# Substitutions at the interface of a nanobody and a Faecalicoccus nucleotidyltransferase

The starting design was a nanobody modelled against a largely helical surface of a nucleotidyltransferase family protein from Faecalicoccus. Every structure, gain, loss and neutral result described here was estimated by computation, not measured.

Target sequence: MNKSKQIYTLDEIKQIASSVFSQYPTIQSAYLFGSYARCEATPNSDLDFLIQLVDDEFITLKKSFIVDVDLEDAFHKQVDVLTNRDLLKLRSKNIEREMILIYESLSDE

Starting nanobody: QVQLVESGGGLVQAGGSLRLSCVVSGSDFDENSYGWYRQAPGKQRELVAAILEDGTTFYVDSVKGRFTISKDNAKKTVYLQMNSLKPEDTADYFCNLRRGPFSSNSVWGQGTQVTVSS

Computed backbone of the complex, before any changes:
């Protein structure tokens, strides 16, 4: 997979990521974290997302294995996608402090 | 350095079987999750099956009942047993390793071609 050296803006991230996340009704919302959220991104920086899911562990695992690949294809960058369950296991408070809401499913569903 | 080497692909008639192997080196085999993905020409990669570090498995609907993912910790090998093969299963098959929750620790193999003739 060819990796882009582009440093995306927040607006570009929101637009591209929303086109992927909206394909998955079980994704309630998504947040950006990491170097992009801290405004420290470089051409080699990964994109880091936290997704909030509506339901159970099996669907979470399936979406994690699929959503990562879709995002990498869309951004041409390495992407990390965490779920609520992953965040709890890591017990990292830095992600919660820095994360920026970038996607929220339509409220009329 | 972590490496994944797939083998076992080839040409098979519809209804036949193949067993793919993914040999893993340079990693603590038991601590990783593994997935088999496939990509047909002109299509996006799609997940086929995954196996977690604790042995939990899952499959996409199109292969349920026909494909089985498994692993052998002693041989550091992940398997995909493919039975009742159909022409639509024709694709390059890729092994993927994930270490922990970050995909930045993920590793891909170079793939093995499976062709199912009608």
């Amino acid at each position: 997979m060819n990796k882009s050296k582009q440093i995306y803006t927040l607006d570009e991230i929101k637009q591209i990521a929303s086109s992927v996340f909206s394909q998955y009704p079980t994704i309630q919302s998504a947040y950006l974290f990491g170097s992009y959220a801290r405004c420290e991104a470089t051409p080699n920086s990964d994109l880091d997302f936290l997704i909030q899911l509506v339901d159970d562990e099996f669907i979470t695992l399936k979406k994690s294995f699929i959503v990562d690949v879709d995002l990498e294809d869309a951004f041409h960058k390495q992407v990390d996608v965490l779920t609520n369950r992953d965040l709890l296991k890591l017990r990292s408070k830095n992600i919660e402090r820095e994360m920026i809401l970038i996607y929220e499913s339509l409220s009329d569903e | 350095q972590v490496q994944l080497v797939e083998s076992g692909g080839g040409l098979v008639q519809a209804g036949g079987s193949l067993r793919l192997s993914c040999v893993v080196s340079g990693s603590d085999f038991d601590e990783n999750s593994y997935g088999w993905y496939r990509q047909a020409p002109g299509k996006q990669r799609e997940l086929v099956a995954a196996i977690l570090e604790d042995g939990t498995t899952f499959y996409v609907d199109s292969v349920k009942g026909r494909f089985t993912i498994s692993k052998d910790n002693a041989k550091k090998t992940v398997y995909l047993q493919m039975n009742s093969l159909k022409p639509e299963d024709t694709a390059d098959y890729f092994c993927n390793l994930r270490r922990g929750p970050f995909s930045s620790n993920s590793v891909w193999g170079q793939g093995t071609q499976v062709t199912v003739s009608s």

Numbering is sequential along each chain and follows no antibody scheme. The target's Phe65 sat at the centre of the site, surrounded by the binder's framework residues Tyr37 and Leu47, CDR2 residues Ala50, Leu52 and Phe58, and CDR3 residue Arg98. Further along, CDR3 reached the target's Gln78, Asp80, Leu82 and Leu90, while framework Arg45 formed a salt bridge with target Asp73.

Each round altered the template, meaning the best design so far, and was judged against it.

## Round 1: R98F, P101T and S103G

Binder Arg98 lay against target Phe65 and paired with Asp68. Pro101 touched the target's Leu82, Asp86 and Leu90, and Ser103 hydrogen-bonded to its Gln78 and Asp80. Replacing all three was predicted to destabilize the complex. The variant could not be placed reliably, though losing a charge and a hydroxyl may have cost it polar contacts.

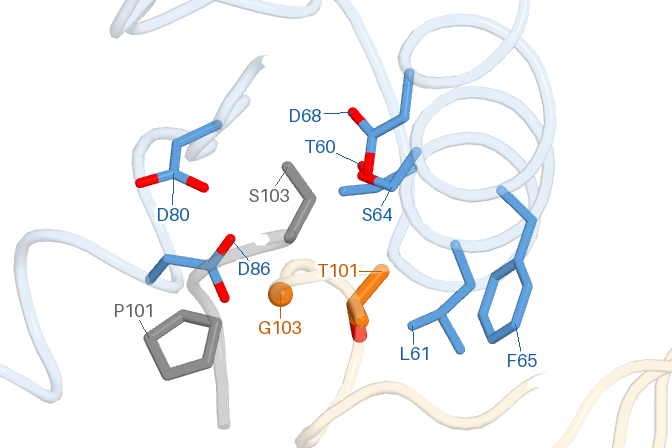
S103G and P101T overlaid on the template's pose near target Asp80 and Asp86, with old side chains gray, new ones orange and target residues blue. Only one of the repeated predictions is pictured each time, with dashes for its possible hydrogen bonds; the text follows the consensus of the predictions, so the two can differ.

## Round 2: E53D

This substitution shortened the binder's Glu53, a CDR2 residue with no steady partner on the target. Predicted affinity fell. No dependable pose emerged, and the contacts did not explain the loss.

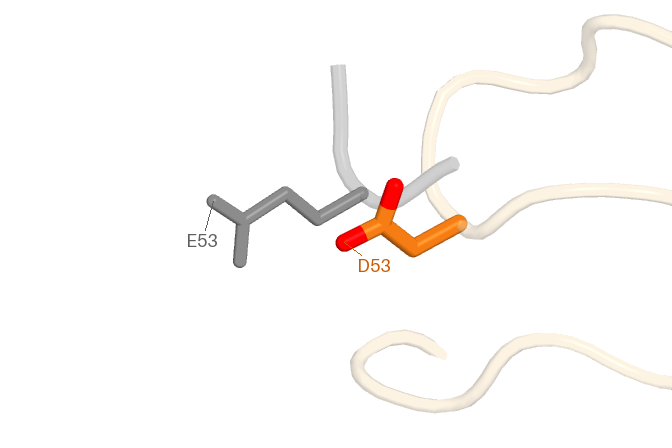
E53D, with no target residue near enough to be drawn.

## Round 3: L52N, S103L and S104W

Binder Leu52 rested on target Leu61 and Phe65, while both serines made backbone hydrogen bonds to target Gln78 and Asp80. The combination was expected to hurt, and its geometry was uncertain. Asparagine may have suited the hydrophobic patch poorly, or the bulkier loop residues may have crowded their neighbours.

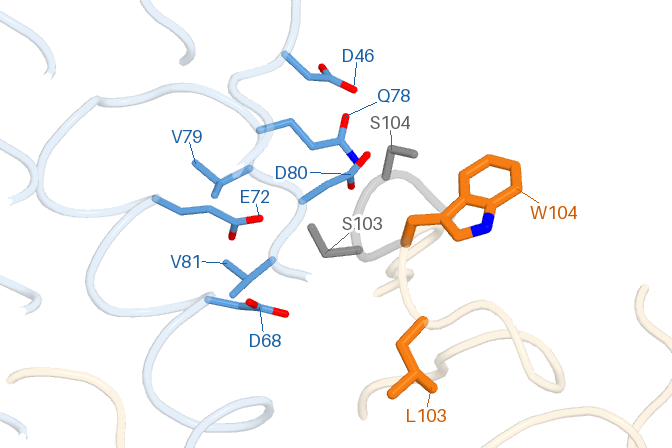
S103L and S104W overlaid on the template's pose near target Gln78, Val79 and Asp80.

## Round 4: L52N and R98V

Leu52 and Arg98 both touched the target's Phe65, and the arginine also paired with its Asp68. With asparagine and valine in their places, predicted affinity dropped. The model settled on no clear arrangement, but shorter side chains would plausibly cover less of the ring, and valine cannot form a salt bridge.

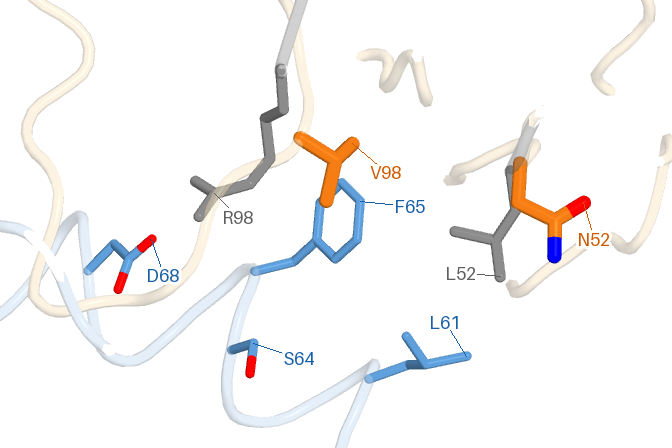
R98V and L52N overlaid on the template's pose beside target Leu61, Phe65 and Asp68.

## Round 5: S33T and L52V

In CDR1, Ser33 only grazed target Phe65, whereas binder Leu52 packed against that ring and Leu61. Their beta-branched replacements were predicted to destabilize the complex. Valine may have lacked leucine's reach, although no trustworthy pose was available to check this.

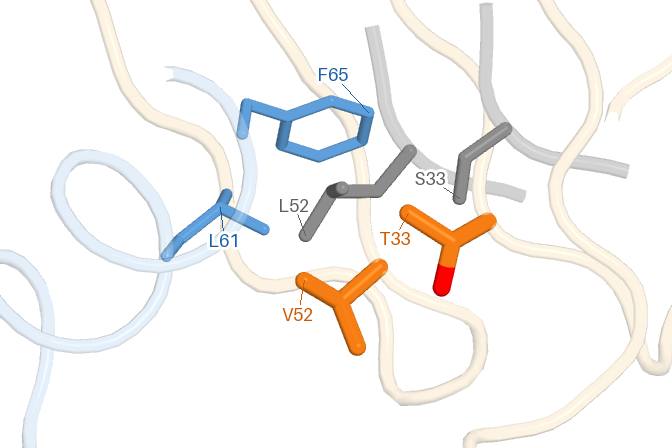
L52V and S33T beside target Leu61 and Phe65.

## Round 6: R98V and S104T

Valine replaced Arg98, the partner of target Asp68 and Phe65, and threonine replaced Ser104, whose backbone bonded to target Gln78 and Asp80. The pair lowered predicted affinity and left the binder's placement unresolved. A missing salt bridge was a reasonable suspect, but the threonine's effect could not be separated from it.

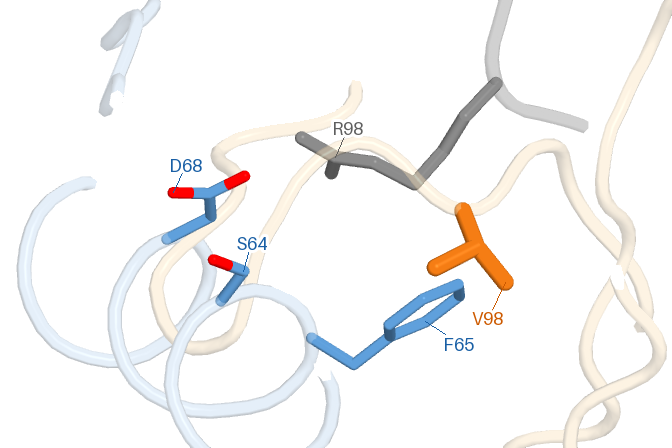
R98V overlaid on the template's pose near target Ser64, Phe65 and Asp68.

## Round 7: F58Y and R98N

The binder's Phe58 nestled among the target's own Phe58, Leu61, Lys62 and Phe65, and binder Arg98 still paired with target Asp68. Changing both was expected to hurt, so the starting design remained the template. No reliable structure resulted. Possible costs included a hydroxyl in hydrophobic surroundings and the loss of positive charge.

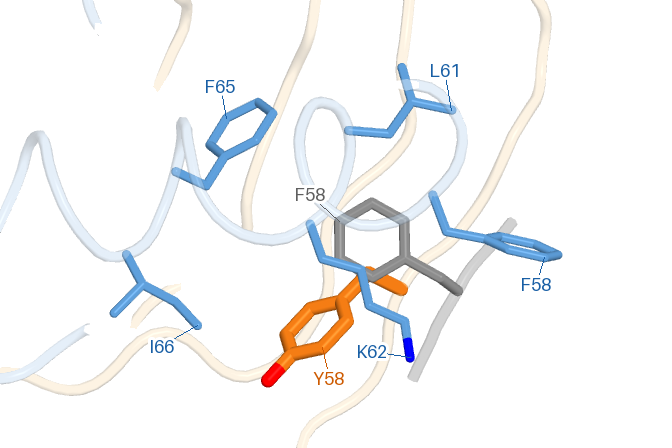
F58Y among target Phe58, Leu61, Lys62 and Phe65.

## Round 8: Y59D, F102K and N105L

Binder Tyr59 and Asn105 lightly brushed target Lys62 and Gln78, respectively, while Phe102 packed against the target's Phe33, Leu82 and Leu90. Predicted affinity rose, and this variant became the template.

Asp59 made a backbone hydrogen bond to target Lys62, Lys102 kept contact with target Leu90, and Leu105 stayed peripheral. Elsewhere, binder Ser106 and Trp108 gained hydrogen bonds to target Glu72, while Ser103 lost its backbone bonds and Tyr37 its packing against target Phe65. The benefit may have come from this wider rearrangement, and no single substitution could be credited.

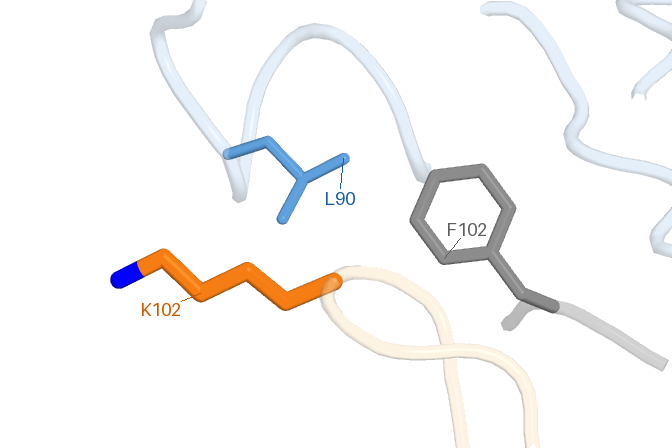
F102K beside target Leu90, with the earlier binder overlaid on the new pose.

## Round 9: S104Y and S106V

Binder Ser104 now lay against target Asp80, and Ser106 touched the target's Gln78 and hydrogen-bonded to its Glu72. These substitutions were predicted to destabilize the complex severely. The variant had no convincing pose. Valine could not supply the hydroxyl, and tyrosine may have been too large to sit against the target's strand.

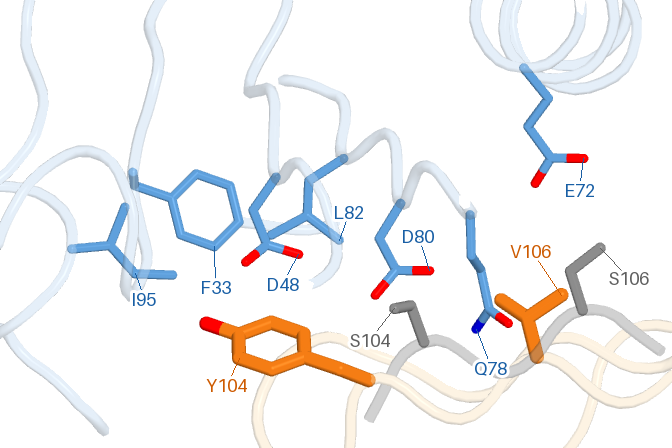
S104Y and S106V near target Glu72, Gln78 and Asp80.

## Round 10: F58I

In this template, the binder's Phe58 contacted target Leu61 and Lys62. Isoleucine left predicted affinity about the same and was not kept. It retained both contacts and added target Phe65, against which binder Ser33 also settled. An aromatic ring therefore seemed dispensable if another hydrophobic side chain took its place.

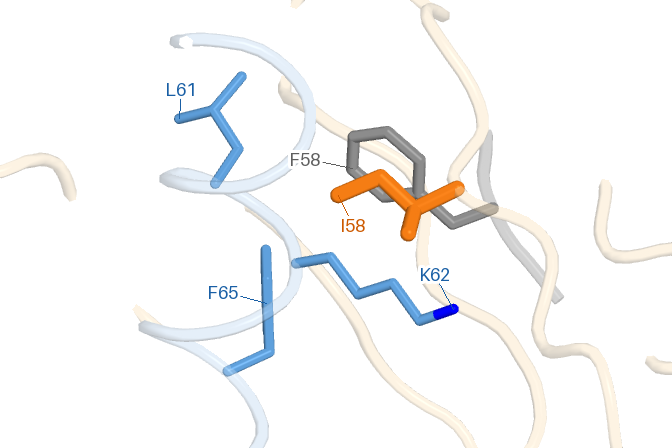
F58I against target Leu61, Lys62 and Phe65.

## Round 11: S33D

Binder Ser33 still made only glancing contact with target Phe65. Aspartate was predicted to stabilize the complex and was carried forward.

Asp33 formed a salt bridge with target Arg85. That attraction apparently outweighed the nearby negative charge of target Asp86, as well as the loss of binder Phe58's contact with target Leu61 and of Ser106's bond to target Glu72. Because the substitution came alone, the gain could be assigned to it.

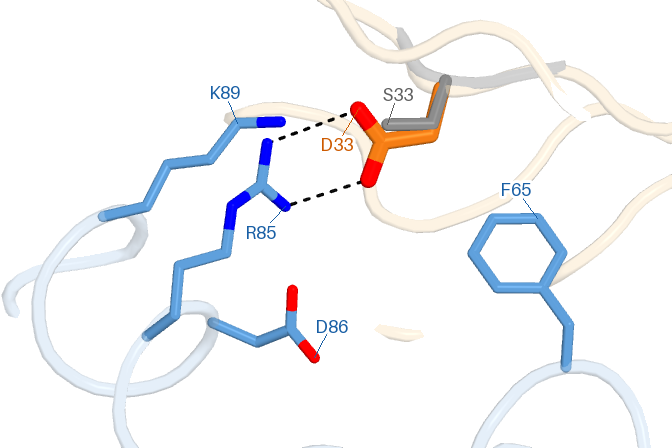
S33D near target Phe65, Arg85 and Asp86, with the earlier binder overlaid on the new pose.

## Round 12: E53D, K102F and S103G

Binder Glu53 had by now acquired a salt bridge to target Lys89, while Lys102 and Ser103 scarcely reached target Leu90. Predicted affinity fell sharply.

Asp53 paired with both Arg85 and Lys89 on the target, and Phe102 found its Ile95. However, Gly103 had no steady contact, and binder Ser104 no longer packed against target Asp80. Glycine may have loosened the loop, but the contacts did not account for so large a drop.

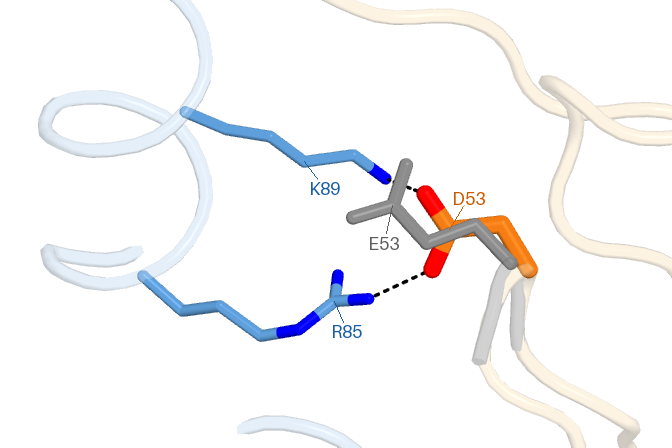
E53D beside target Arg85 and Lys89.

## Round 13: D33R, R98W and L105F

Binder Asp33 paired with target Arg85, Arg98 engaged the target's Ser64, Phe65 and Asp68, and Leu105 made a backbone hydrogen bond to target Asp80. Together, the replacements were expected to hurt badly. Although the pose was uncertain, arginine at 33 would probably repel Arg85, and tryptophan could not preserve the salt bridge to Asp68.

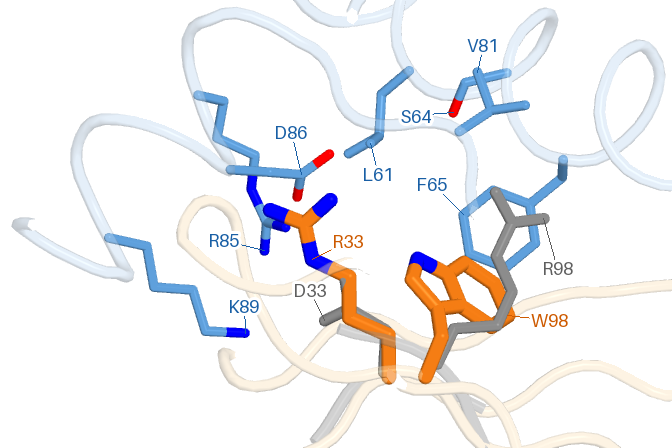
R98W and D33R overlaid on the template's pose near target Ser64, Phe65 and Arg85.

## Round 14: E53Q, R98Y and G100Y

The binder's Glu53 and Arg98 formed salt bridges with target Lys89 and Asp68, respectively, and Gly100 skimmed target Leu90. A steep fall in predicted affinity followed the substitutions, with no well-defined complex. Neutralizing both charged side chains was a likely contributor.

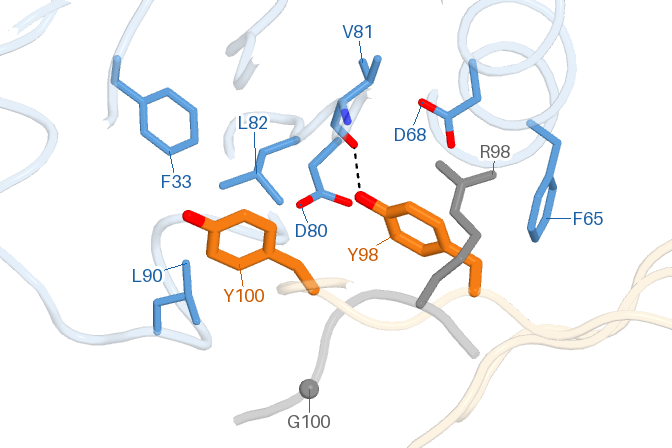
R98Y and G100Y near target Phe65, Asp68, Leu82 and Leu90.

## Round 15: G100I and P101V

Gly100 and Pro101, neighbours in CDR3, each made only marginal contact with target Leu90. The new pair was expected to help and entered the template.

Ile100 packed against target Asp86 and Lys89, Val101 remained at the fringe of Leu90, and binder Asp33 gained contact with target Phe65. Even charged residues offer carbon atoms to pack against, so isoleucine may have filled unused space. Replacing glycine and proline could also have reshaped the loop.

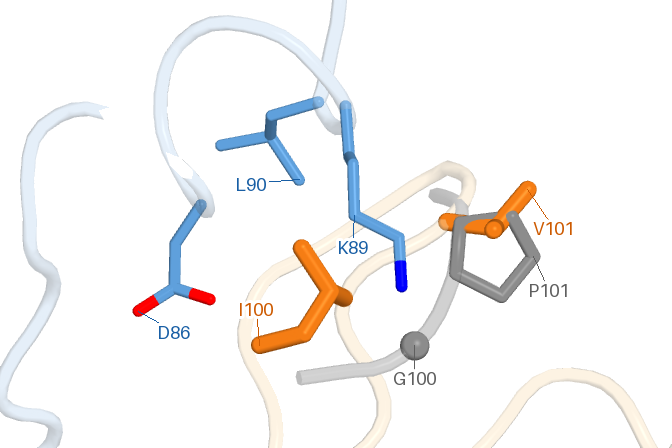
G100I and P101V beside target Asp86, Lys89 and Leu90.

## Round 16: R98K and S106G

Binder Arg98 lay on target Phe65 and hydrogen-bonded to Ser64 and the backbone of Val81. Ser106 bonded through its own backbone to target Gln78. The substitutions were predicted to destabilize the complex greatly.

Lys98 kept the Phe65 and Val81 contacts and paired with target Asp68, but lost Ser64. Gly106 kept its backbone bond, binder Lys102 gained a salt bridge to target Asp48, and Trp108 lost its packing against target Val69. Positive charge may not have been enough to replace arginine's broad hydrogen-bonding group, or glycine may have made the loop too flexible.

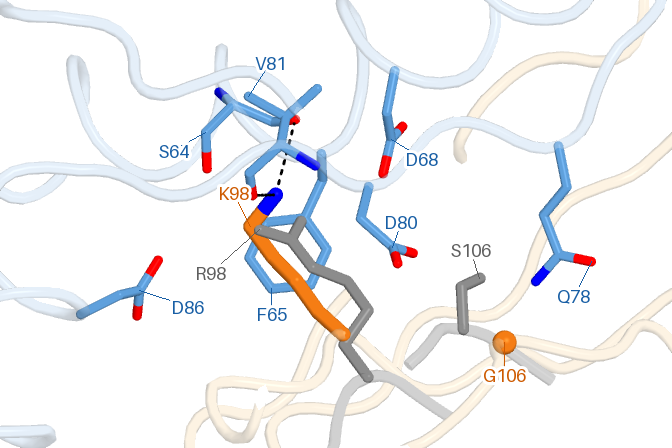
R98K and S106G near target Ser64, Phe65, Asp68, Gln78 and Val81.

## Round 17: L52F and F58S

Both binder residues touched target Phe65, with Phe58 also covering the target's Phe58, Leu61 and Lys62. Predicted affinity plunged.

The pose shifted: Phe52 took over target Phe58, Leu61 and Lys62, and Ser58 reached only Leu61. Binder Asp33 lost target Phe65 and Arg85, and Tyr37 lost target Val69. Moving the bulk along CDR2 seemed to pull the binder away from its central contacts.

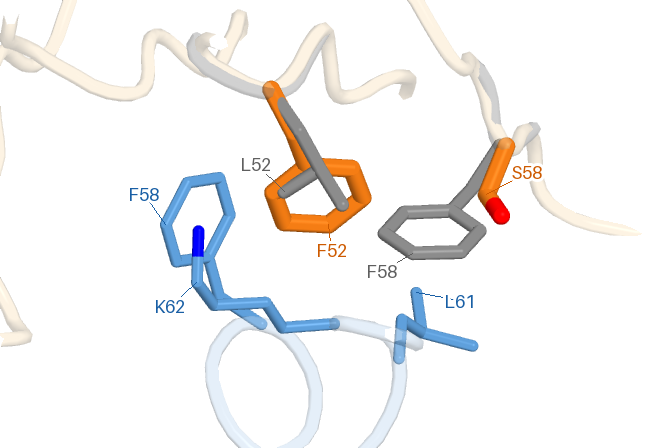
F58S and L52F near target Phe58, Leu61 and Lys62, with the earlier binder overlaid on the new pose.

## Round 18: E53D

Binder Glu53 both packed against target Lys89 and formed a salt bridge with it. Shortening it had essentially no effect on predicted affinity, and the template kept glutamate. Asp53 paired with target Arg85 and Lys89 but gave up the packing, perhaps an even trade. The same substitution had been expected to hurt in round 2, so its effect depended on the surrounding design.

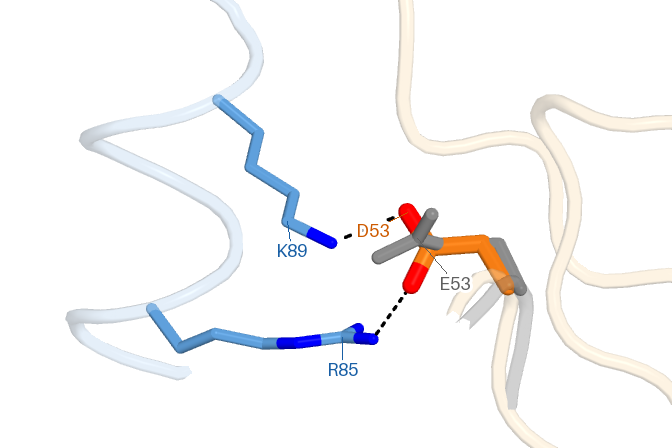
E53D with target Arg85 and Lys89.

## Round 19: F58M and L105F

Binder Phe58 contacted the target's Phe58, Leu61, Lys62 and Phe65, whereas Leu105 only brushed target Gln78 and Asp80. Predicted affinity rose, and both substitutions were kept.

Met58 held the same partners except Phe65, and Phe105 hardly reached Asp80. Flexible methionine may have fitted the helix more comfortably, but the contacts offered no clear explanation, and neither substitution was tested alone.

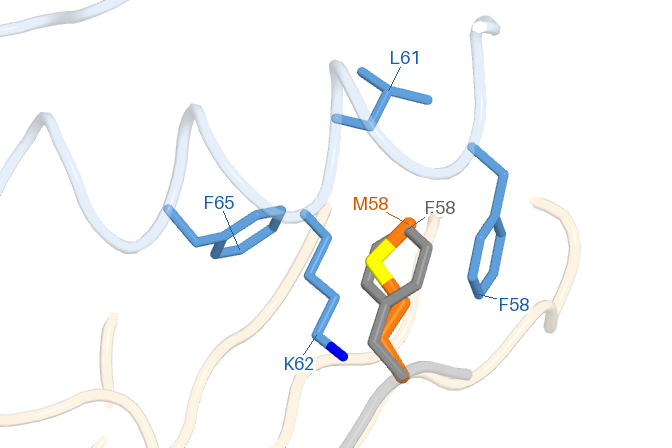
F58M among target Phe58, Leu61, Lys62 and Phe65.

## The resulting design

The round 19 variant was the best overall, with predicted affinity far above that of the starting design. It carried S33D, F58M, Y59D, G100I, P101V, F102K and N105F.

Final nanobody: QVQLVESGGGLVQAGGSLRLSCVVSGSDFDENDYGWYRQAPGKQRELVAAILEDGTTMDVDSVKGRFTISKDNAKKTVYLQMNSLKPEDTADYFCNLRRIVKSSFSVWGQGTQVTVSS

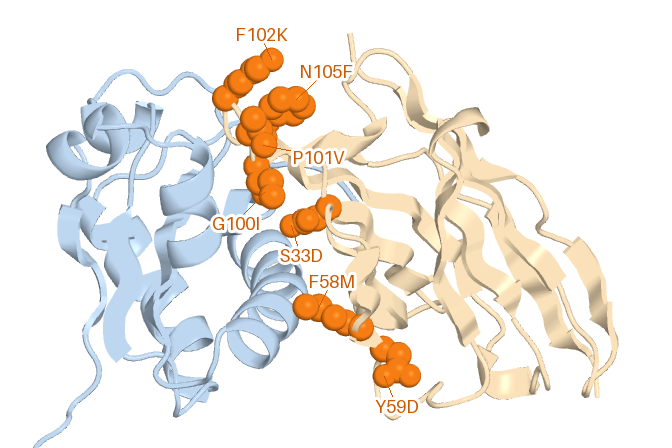
The whole final complex, with the target pale blue, the binder pale orange and side chains that differ from the start as orange spheres.

## What this target wants from a binder

The predictions favored a hydrophobic centre, with binder Leu47, Ala50 and Leu52 around target Phe65, and Tyr37 and Trp108 against target Val69. Binder position 58 accepted phenylalanine, isoleucine or methionine beside target Leu61 and Lys62. In CDR3, isoleucine at 100, introduced with valine at 101, extended the packing to target Asp86 and Lys89.

Around that centre, they favored complementary charges: aspartate at binder position 33 for target Arg85, an acidic residue at 53 for target Lys89, and Arg45, which was never varied, for target Glu72 and Asp73. Binder Arg98 linked the target's Ser64, Phe65, Asp68 and Val81. Every variant that replaced it lost predicted affinity, although each also carried other substitutions.

The predictions disfavored combinations that replaced binder Leu52, put a hydroxyl-bearing residue at 58, reversed the charge at 33, or exchanged the serines at 103, 104 and 106. These cautions also came from grouped substitutions, so they were less certain for any one position than the predicted benefit of Asp33.